Researcher: The target is a YCII-related domain-containing protein from Luteimonas, possibly just one domain of it: MMSTIGMASLLFLVIYGPGPAWEPGKPTREQPLQQHGSYMLDLHEQGVMREAGGFVDADGGAAVIFAVDERQARSILDTDPAIERGVMSYTLRQWAPLDWTALGERRRARREQEAAGAEHPAPEPAPQD

The starting binder is a nanobody, numbered sequentially along its chain: QVQLVESGGGLVQAGGSLRLSCAASGSLPFILSMGWYRQAPGKQRELVAAIILGVRTKYADSVKGRFTLSRDNAKNTVYLQMNSLKPEDTAVYYCNVKSRGNYWGQGTQVTVSS

How does it sit?

Modeller: All structures and binding outcomes here are predictions, with no measurements behind them. The nanobody lies against a mostly helical surface. In CDR1, Phe30 rests on target Ser75, Ile76 and Thr79, and Leu32 on Asp42, Leu43 and Gln46. In CDR2, Ile52 meets target Gln46, Leu53 covers Val48, Gln72 and Ile76, and Arg56 and Lys58 hydrogen-bond to the target backbone. In CDR3, Lys98 lies against target Asp42 and Gln46, while Arg100 forms a salt bridge with Glu84.

Researcher: Taking that as the current lead, do S33Q and R56T together disrupt association?

Modeller: Yes, association is predicted to suffer. In the lead, Ser33 grazes target Gln46 and Arg56 hydrogen-bonds to the backbone of target Gly47. The mutant cannot be placed reliably. Glutamine may crowd the interface or threonine may fall short, but the swaps cannot be separated.

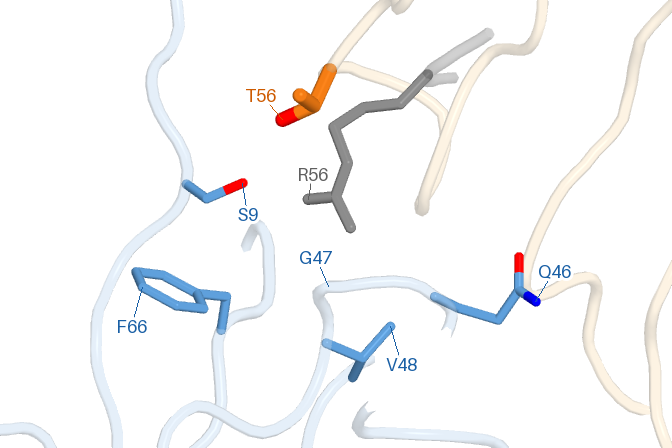
R56T near target Gln46, Gly47 and Val48, with the old side chain gray, the new one orange and target residues blue. In every panel, a dashed line is a polar contact in that particular model; a bond that most other predictions lack is treated as absent in the text.

Researcher: Where does K98I stand relative to the current lead?

Modeller: Behind it in predicted binding. Lys98 lies against target Asp42 and Gln46, and with isoleucine no dependable pose emerges. A branched hydrocarbon probably suits this acidic, polar patch less than a flexible, positive side chain.

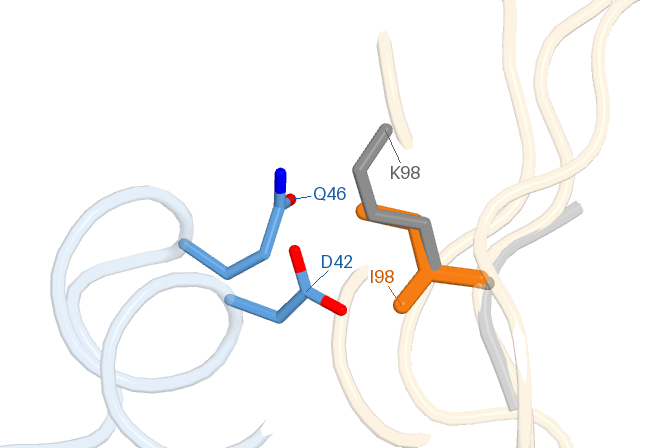
K98I with target Asp42 and Gln46.

Researcher: Is L32N affinity-enhancing, affinity-reducing or neutral?

Modeller: Affinity-reducing, as modelled. Leu32 nestles against target Asp42, Leu43 and Gln46, whereas the mutant's placement is uncertain. Asparagine is nearly as large but polar, which suggests that the hydrophobic contact with target Leu43 matters.

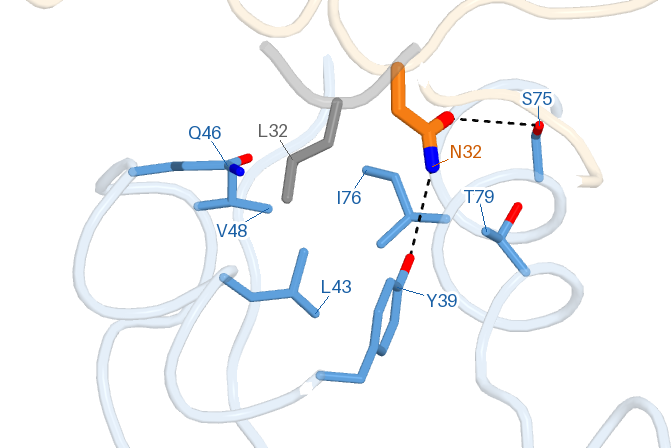
L32N with target Leu43, Gln46 and Val48.

Researcher: Which binds more tightly, the current lead or a mutant with F30H and S99Q?

Modeller: The lead is expected to. Its Phe30 covers target Ser75, Ile76 and Thr79, and its Ser99 only brushes Tyr39 and Thr79. The mutant has no trustworthy pose. Histidine's more polar ring may suit target Ile76 poorly, though the larger glutamine could equally be responsible.

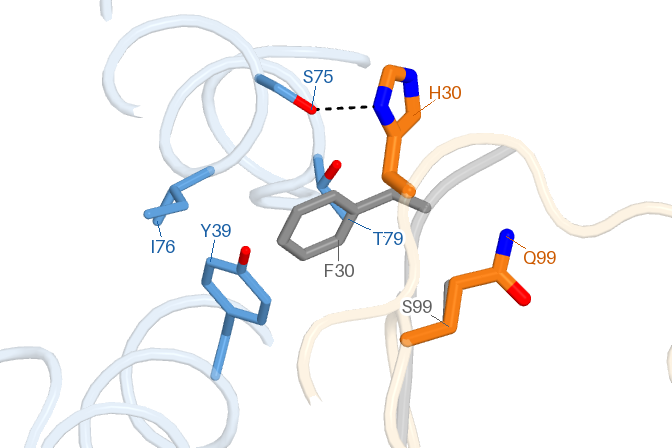
F30H and S99Q with target Tyr39, Ser75, Ile76 and Thr79.

Researcher: Do L32Y and S33R disrupt association?

Modeller: Yes, the prediction is weaker association, with no clear docking position. Both swaps add bulk around target Gln46, which binder Leu32 presses against and Ser33 skims. Crowding is plausible, from either or both.

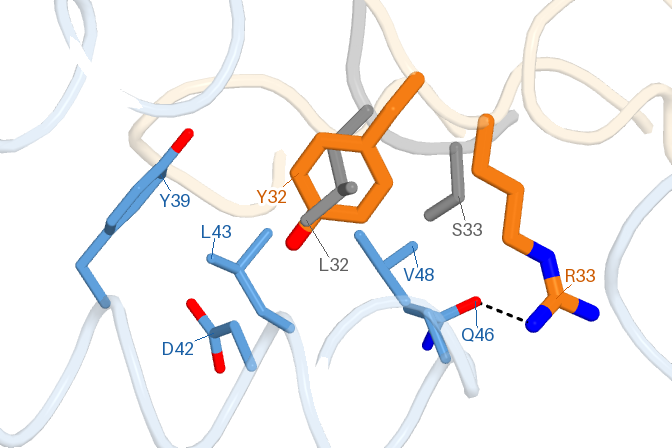
L32Y and S33R with target Asp42, Leu43 and Gln46.

Researcher: Where does I52Y stand?

Modeller: It is predicted to trail the current lead. Binder Ile52 sits against target Gln46, and tyrosine leaves the binding geometry unresolved. The ring may need more room than this spot offers.

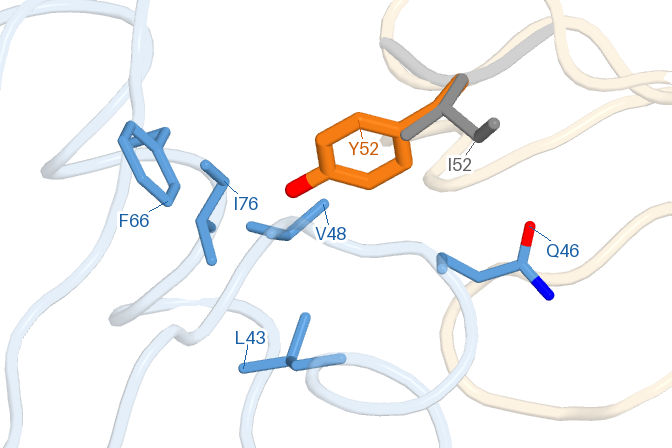
I52Y laid onto the earlier design's pose, near target Gln46, Val48 and Phe66.

Researcher: How would you classify R56H with R100F?

Modeller: As affinity-reducing in the prediction. The swaps remove the arginines that hydrogen-bond to target Gly47 and pair with target Glu84, and no convincing complex results. Phenylalanine cannot form a salt bridge and histidine has less reach, but neither is tested alone.

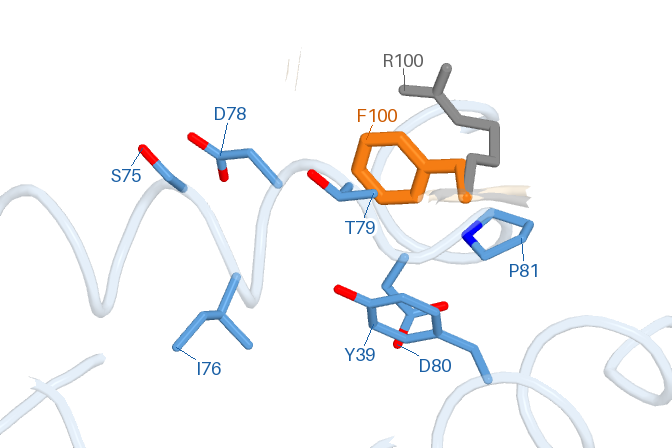
R100F laid onto the earlier design's pose, near target Asp78, Thr79 and Pro81.

Researcher: Which binds more tightly, G101Y or the current lead?

Modeller: G101Y, by a large predicted margin, so it becomes the current lead. Gly101 in CDR3 has no lasting contact, while tyrosine lies against target Gln35 and Pro81 and hydrogen-bonds to Arg85. Binder Arg100 trades its salt bridge for contact with target Thr79 and a hydrogen bond to the Asp78 backbone. Binder Asn102 gains a hydrogen bond to target Asp42, and binder Leu53 loses touch with Gln72. Covering unused surface with a ring probably outweighs the losses.

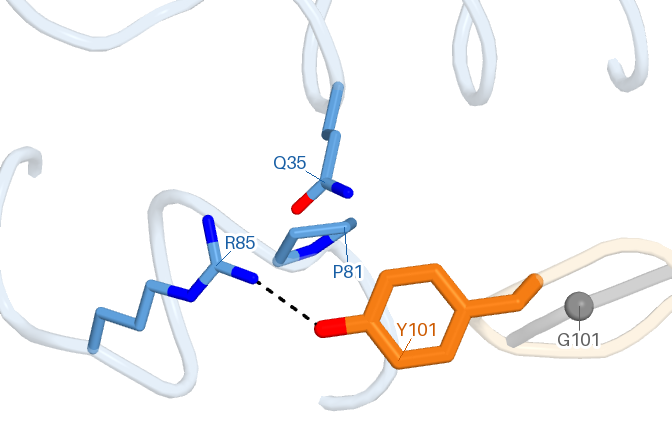
G101Y with target Gln35, Pro81 and Arg85.

Researcher: Does I52V disrupt association?

Modeller: No, predicted association is about the same, and the lead stands. Binder Ile52 now touches target Ile5 and Gln46. Valine, one carbon smaller, keeps only Gln46, apparently at little cost.

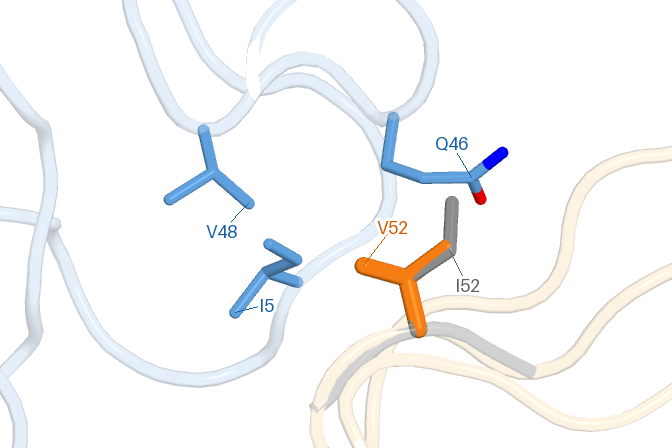
I52V with target Ile5, Gln46 and Val48.

Researcher: Where does K98Y stand?

Modeller: Far behind the current lead in predicted binding. Lysine's contacts with target Asp42 and Gln46 give way to an uncertain pose. Tyrosine, like isoleucine, is uncharged, which strengthens the inference that this patch prefers a positive partner.

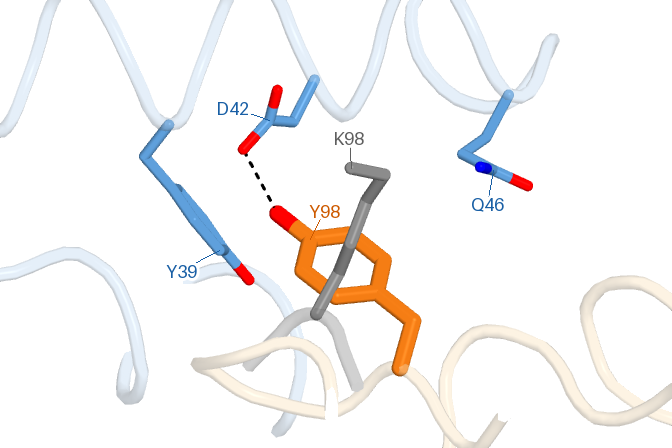
K98Y with target Tyr39, Asp42 and Gln46.

Researcher: How would you classify R56F?

Modeller: As affinity-enhancing in the model, making it the current lead, with Tyr101 retained. Binder Arg56 lies against target Thr4 and Ile5 and hydrogen-bonds to the Gln46 backbone. Phenylalanine gives up that bond and settles on target Ile5, Ala8 and Val68, while binder Leu53 regains Gln72. That nonpolar trio probably suits a hydrophobic ring better than a charge.

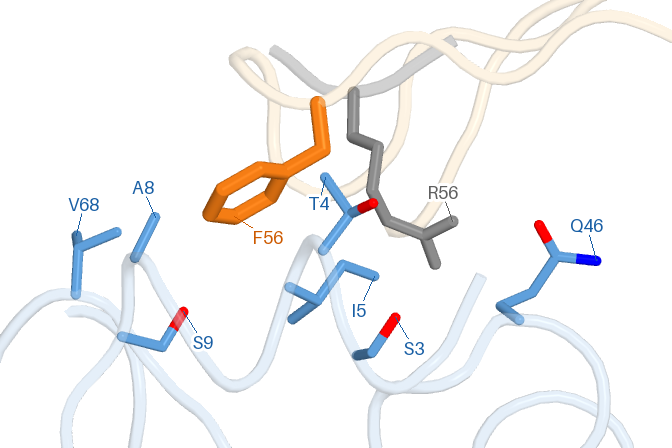
R56F with target Ile5, Ala8, Gln46 and Val68.

Researcher: Which binds more tightly, Y101V or the current lead?

Modeller: The lead, according to the prediction. Its Tyr101 hydrogen-bonds to target Arg85, whereas valine makes no steady contact, probably being too short. Binder Leu32 also loses target Gln46. Binder Arg100 exchanges its bond to target Asp78 for the old Glu84 salt bridge, which does not appear to compensate.

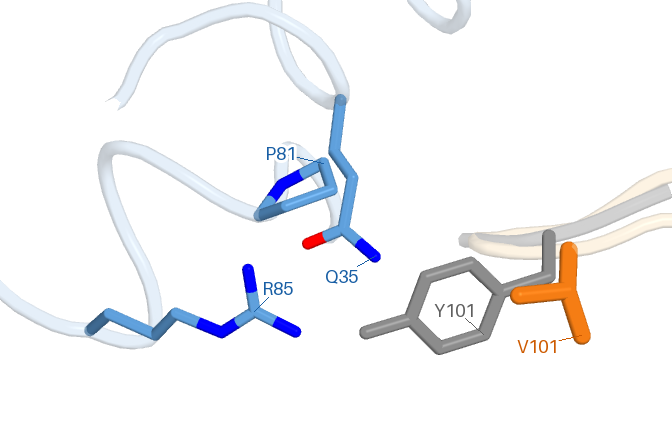
Y101V with target Gln35, Pro81 and Arg85.

Researcher: Do L32D and F56Y disrupt association?

Modeller: Yes, severely in the prediction, leaving no credible pose. Aspartate puts a negative charge where binder Leu32 meets target Leu43 and the acidic Asp42. Tyrosine adds a hydroxyl to the ring covering target Ile5, Ala8 and Val68. Given L32N, I suspect the aspartate, but the pair cannot settle that.

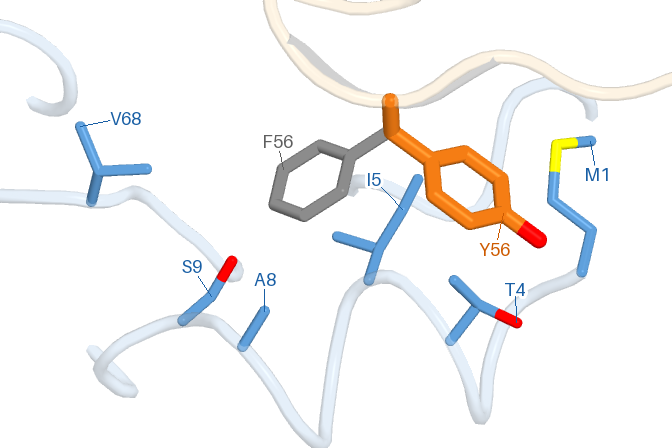
F56Y laid onto the earlier design's pose, near target Ile5, Ala8 and Val68.

Researcher: Where does the mutant with P29T and K98R stand?

Modeller: Ahead in predicted binding, so both swaps join the current lead. Binder Pro29 just grazes target Thr79, and threonine has no steady contact. Arg98 keeps lysine's contacts with target Asp42 and Gln46 and adds salt bridges to Asp42 and Glu45. Binder Ser33 closes onto target Gln46, while binder Arg100 loses its bond to Asp78. Arginine's broad charged tip could explain the gain, though threonine may contribute through loop shape.

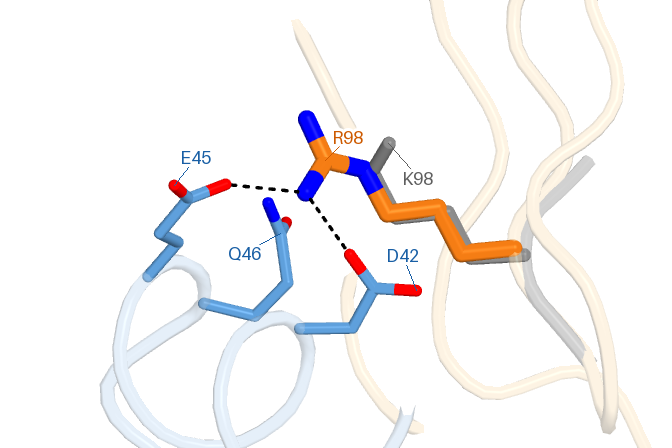
K98R with target Asp42, Glu45 and Gln46.

Researcher: How would you classify S33N with R98L?

Modeller: As strongly affinity-reducing, by prediction. In the lead, Ser33 hydrogen-bonds to target Gln46 and Arg98 pairs with target Asp42 and Glu45. The mutant finds no reliable placement. Leucine cannot make those salt bridges, consistent with the other uncharged swaps at 98, but asparagine may also crowd target Gln46.

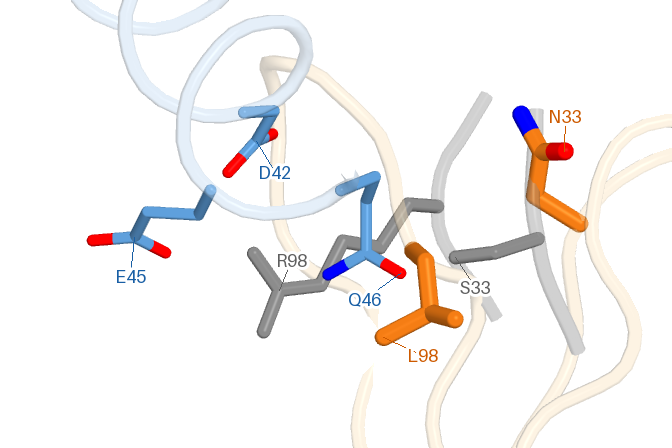
R98L and S33N laid onto the earlier design's pose, with target Asp42, Glu45 and Gln46.

Researcher: On this background, which binds more tightly, I52V or the current lead?

Modeller: Neither; their predicted binding looks equivalent, so isoleucine stays. This time valine keeps both target Ile5 and Gln46, and binder Lys58 gains a hydrogen bond to the backbone of target Glu45. Either compact hydrophobic residue seems adequate.

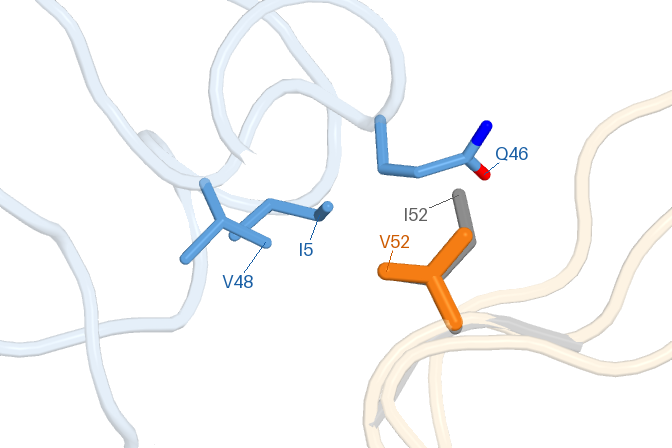
I52V with target Ile5, Gln46 and Val48.

Researcher: Does Y101W disrupt association?

Modeller: No, modelled association is essentially unaffected, and tyrosine stays. In this lead, Tyr101 rests on target Gln35, and tryptophan reaches Pro81 as well. Their similar showing suggests that a large ring matters more than tyrosine's hydroxyl.

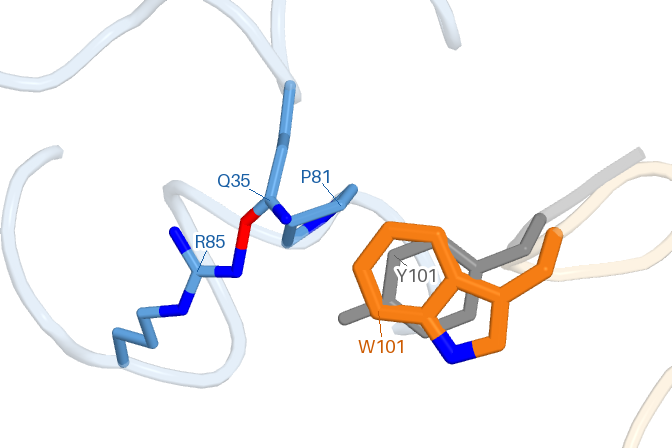
Y101W with target Gln35, Pro81 and Arg85.

Researcher: Where does T57I stand?

Modeller: Level with the current lead in predicted binding, so it is not adopted. Neither threonine nor isoleucine at this CDR2 position holds a target contact, which probably explains the indifference.

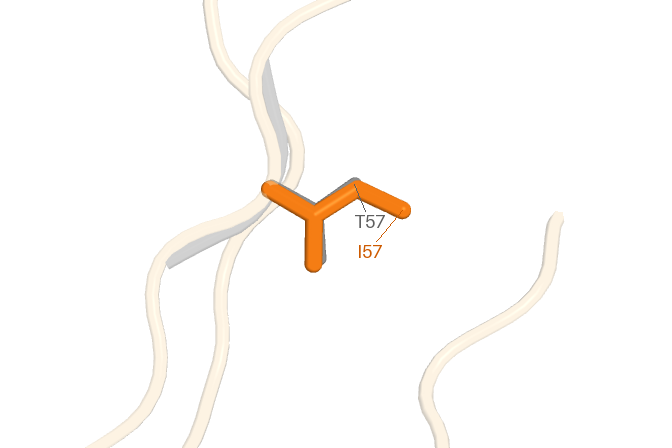
T57I, with no target residue close enough to be drawn.

Researcher: Which design is best overall?

Modeller: The one carrying P29T, R56F, K98R and G101Y, which has a confidently modelled interface and is predicted to bind far better than the start: QVQLVESGGGLVQAGGSLRLSCAASGSLTFILSMGWYRQAPGKQRELVAAIILGVFTKYADSVKGRFTLSRDNAKNTVYLQMNSLKPEDTAVYYCNVRSRYNYWGQGTQVTVSS

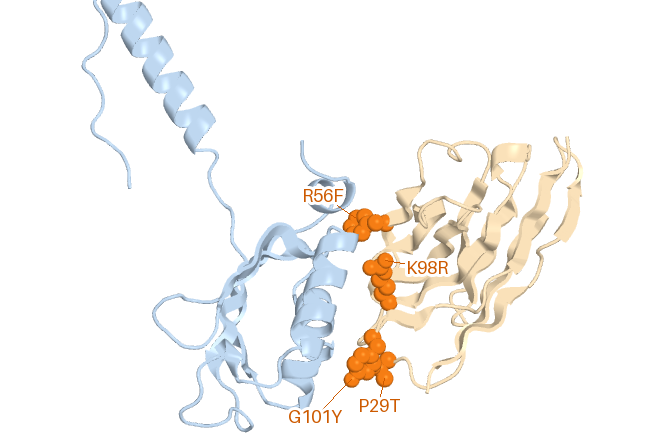
The whole final complex, with the target pale blue, the binder pale orange and side chains that differ from the start as orange spheres.

Researcher: What does this target want from a binder?

Modeller: The predictions favor a large aromatic at binder position 101, against target Gln35, and phenylalanine at 56, over target Ile5, Ala8 and Val68. They favor a positive charge at 98, facing target Asp42 and Glu45, with arginine probably best, although it arrives alongside Thr29. Between these, they favor leucine at 32, against target Leu43, and isoleucine or valine at 52, beside target Gln46.

Binder Phe30 and Leu53 cover target Ile76, Ser33 hydrogen-bonds to target Gln46, and Arg100 lies along target Thr79, Pro81 and Glu84. Keeping them is reasonable, though none is swapped alone. The predictions argue against uncharged residues at 98, polar ones at 32, a bulky ring at 52 and small side chains at 101.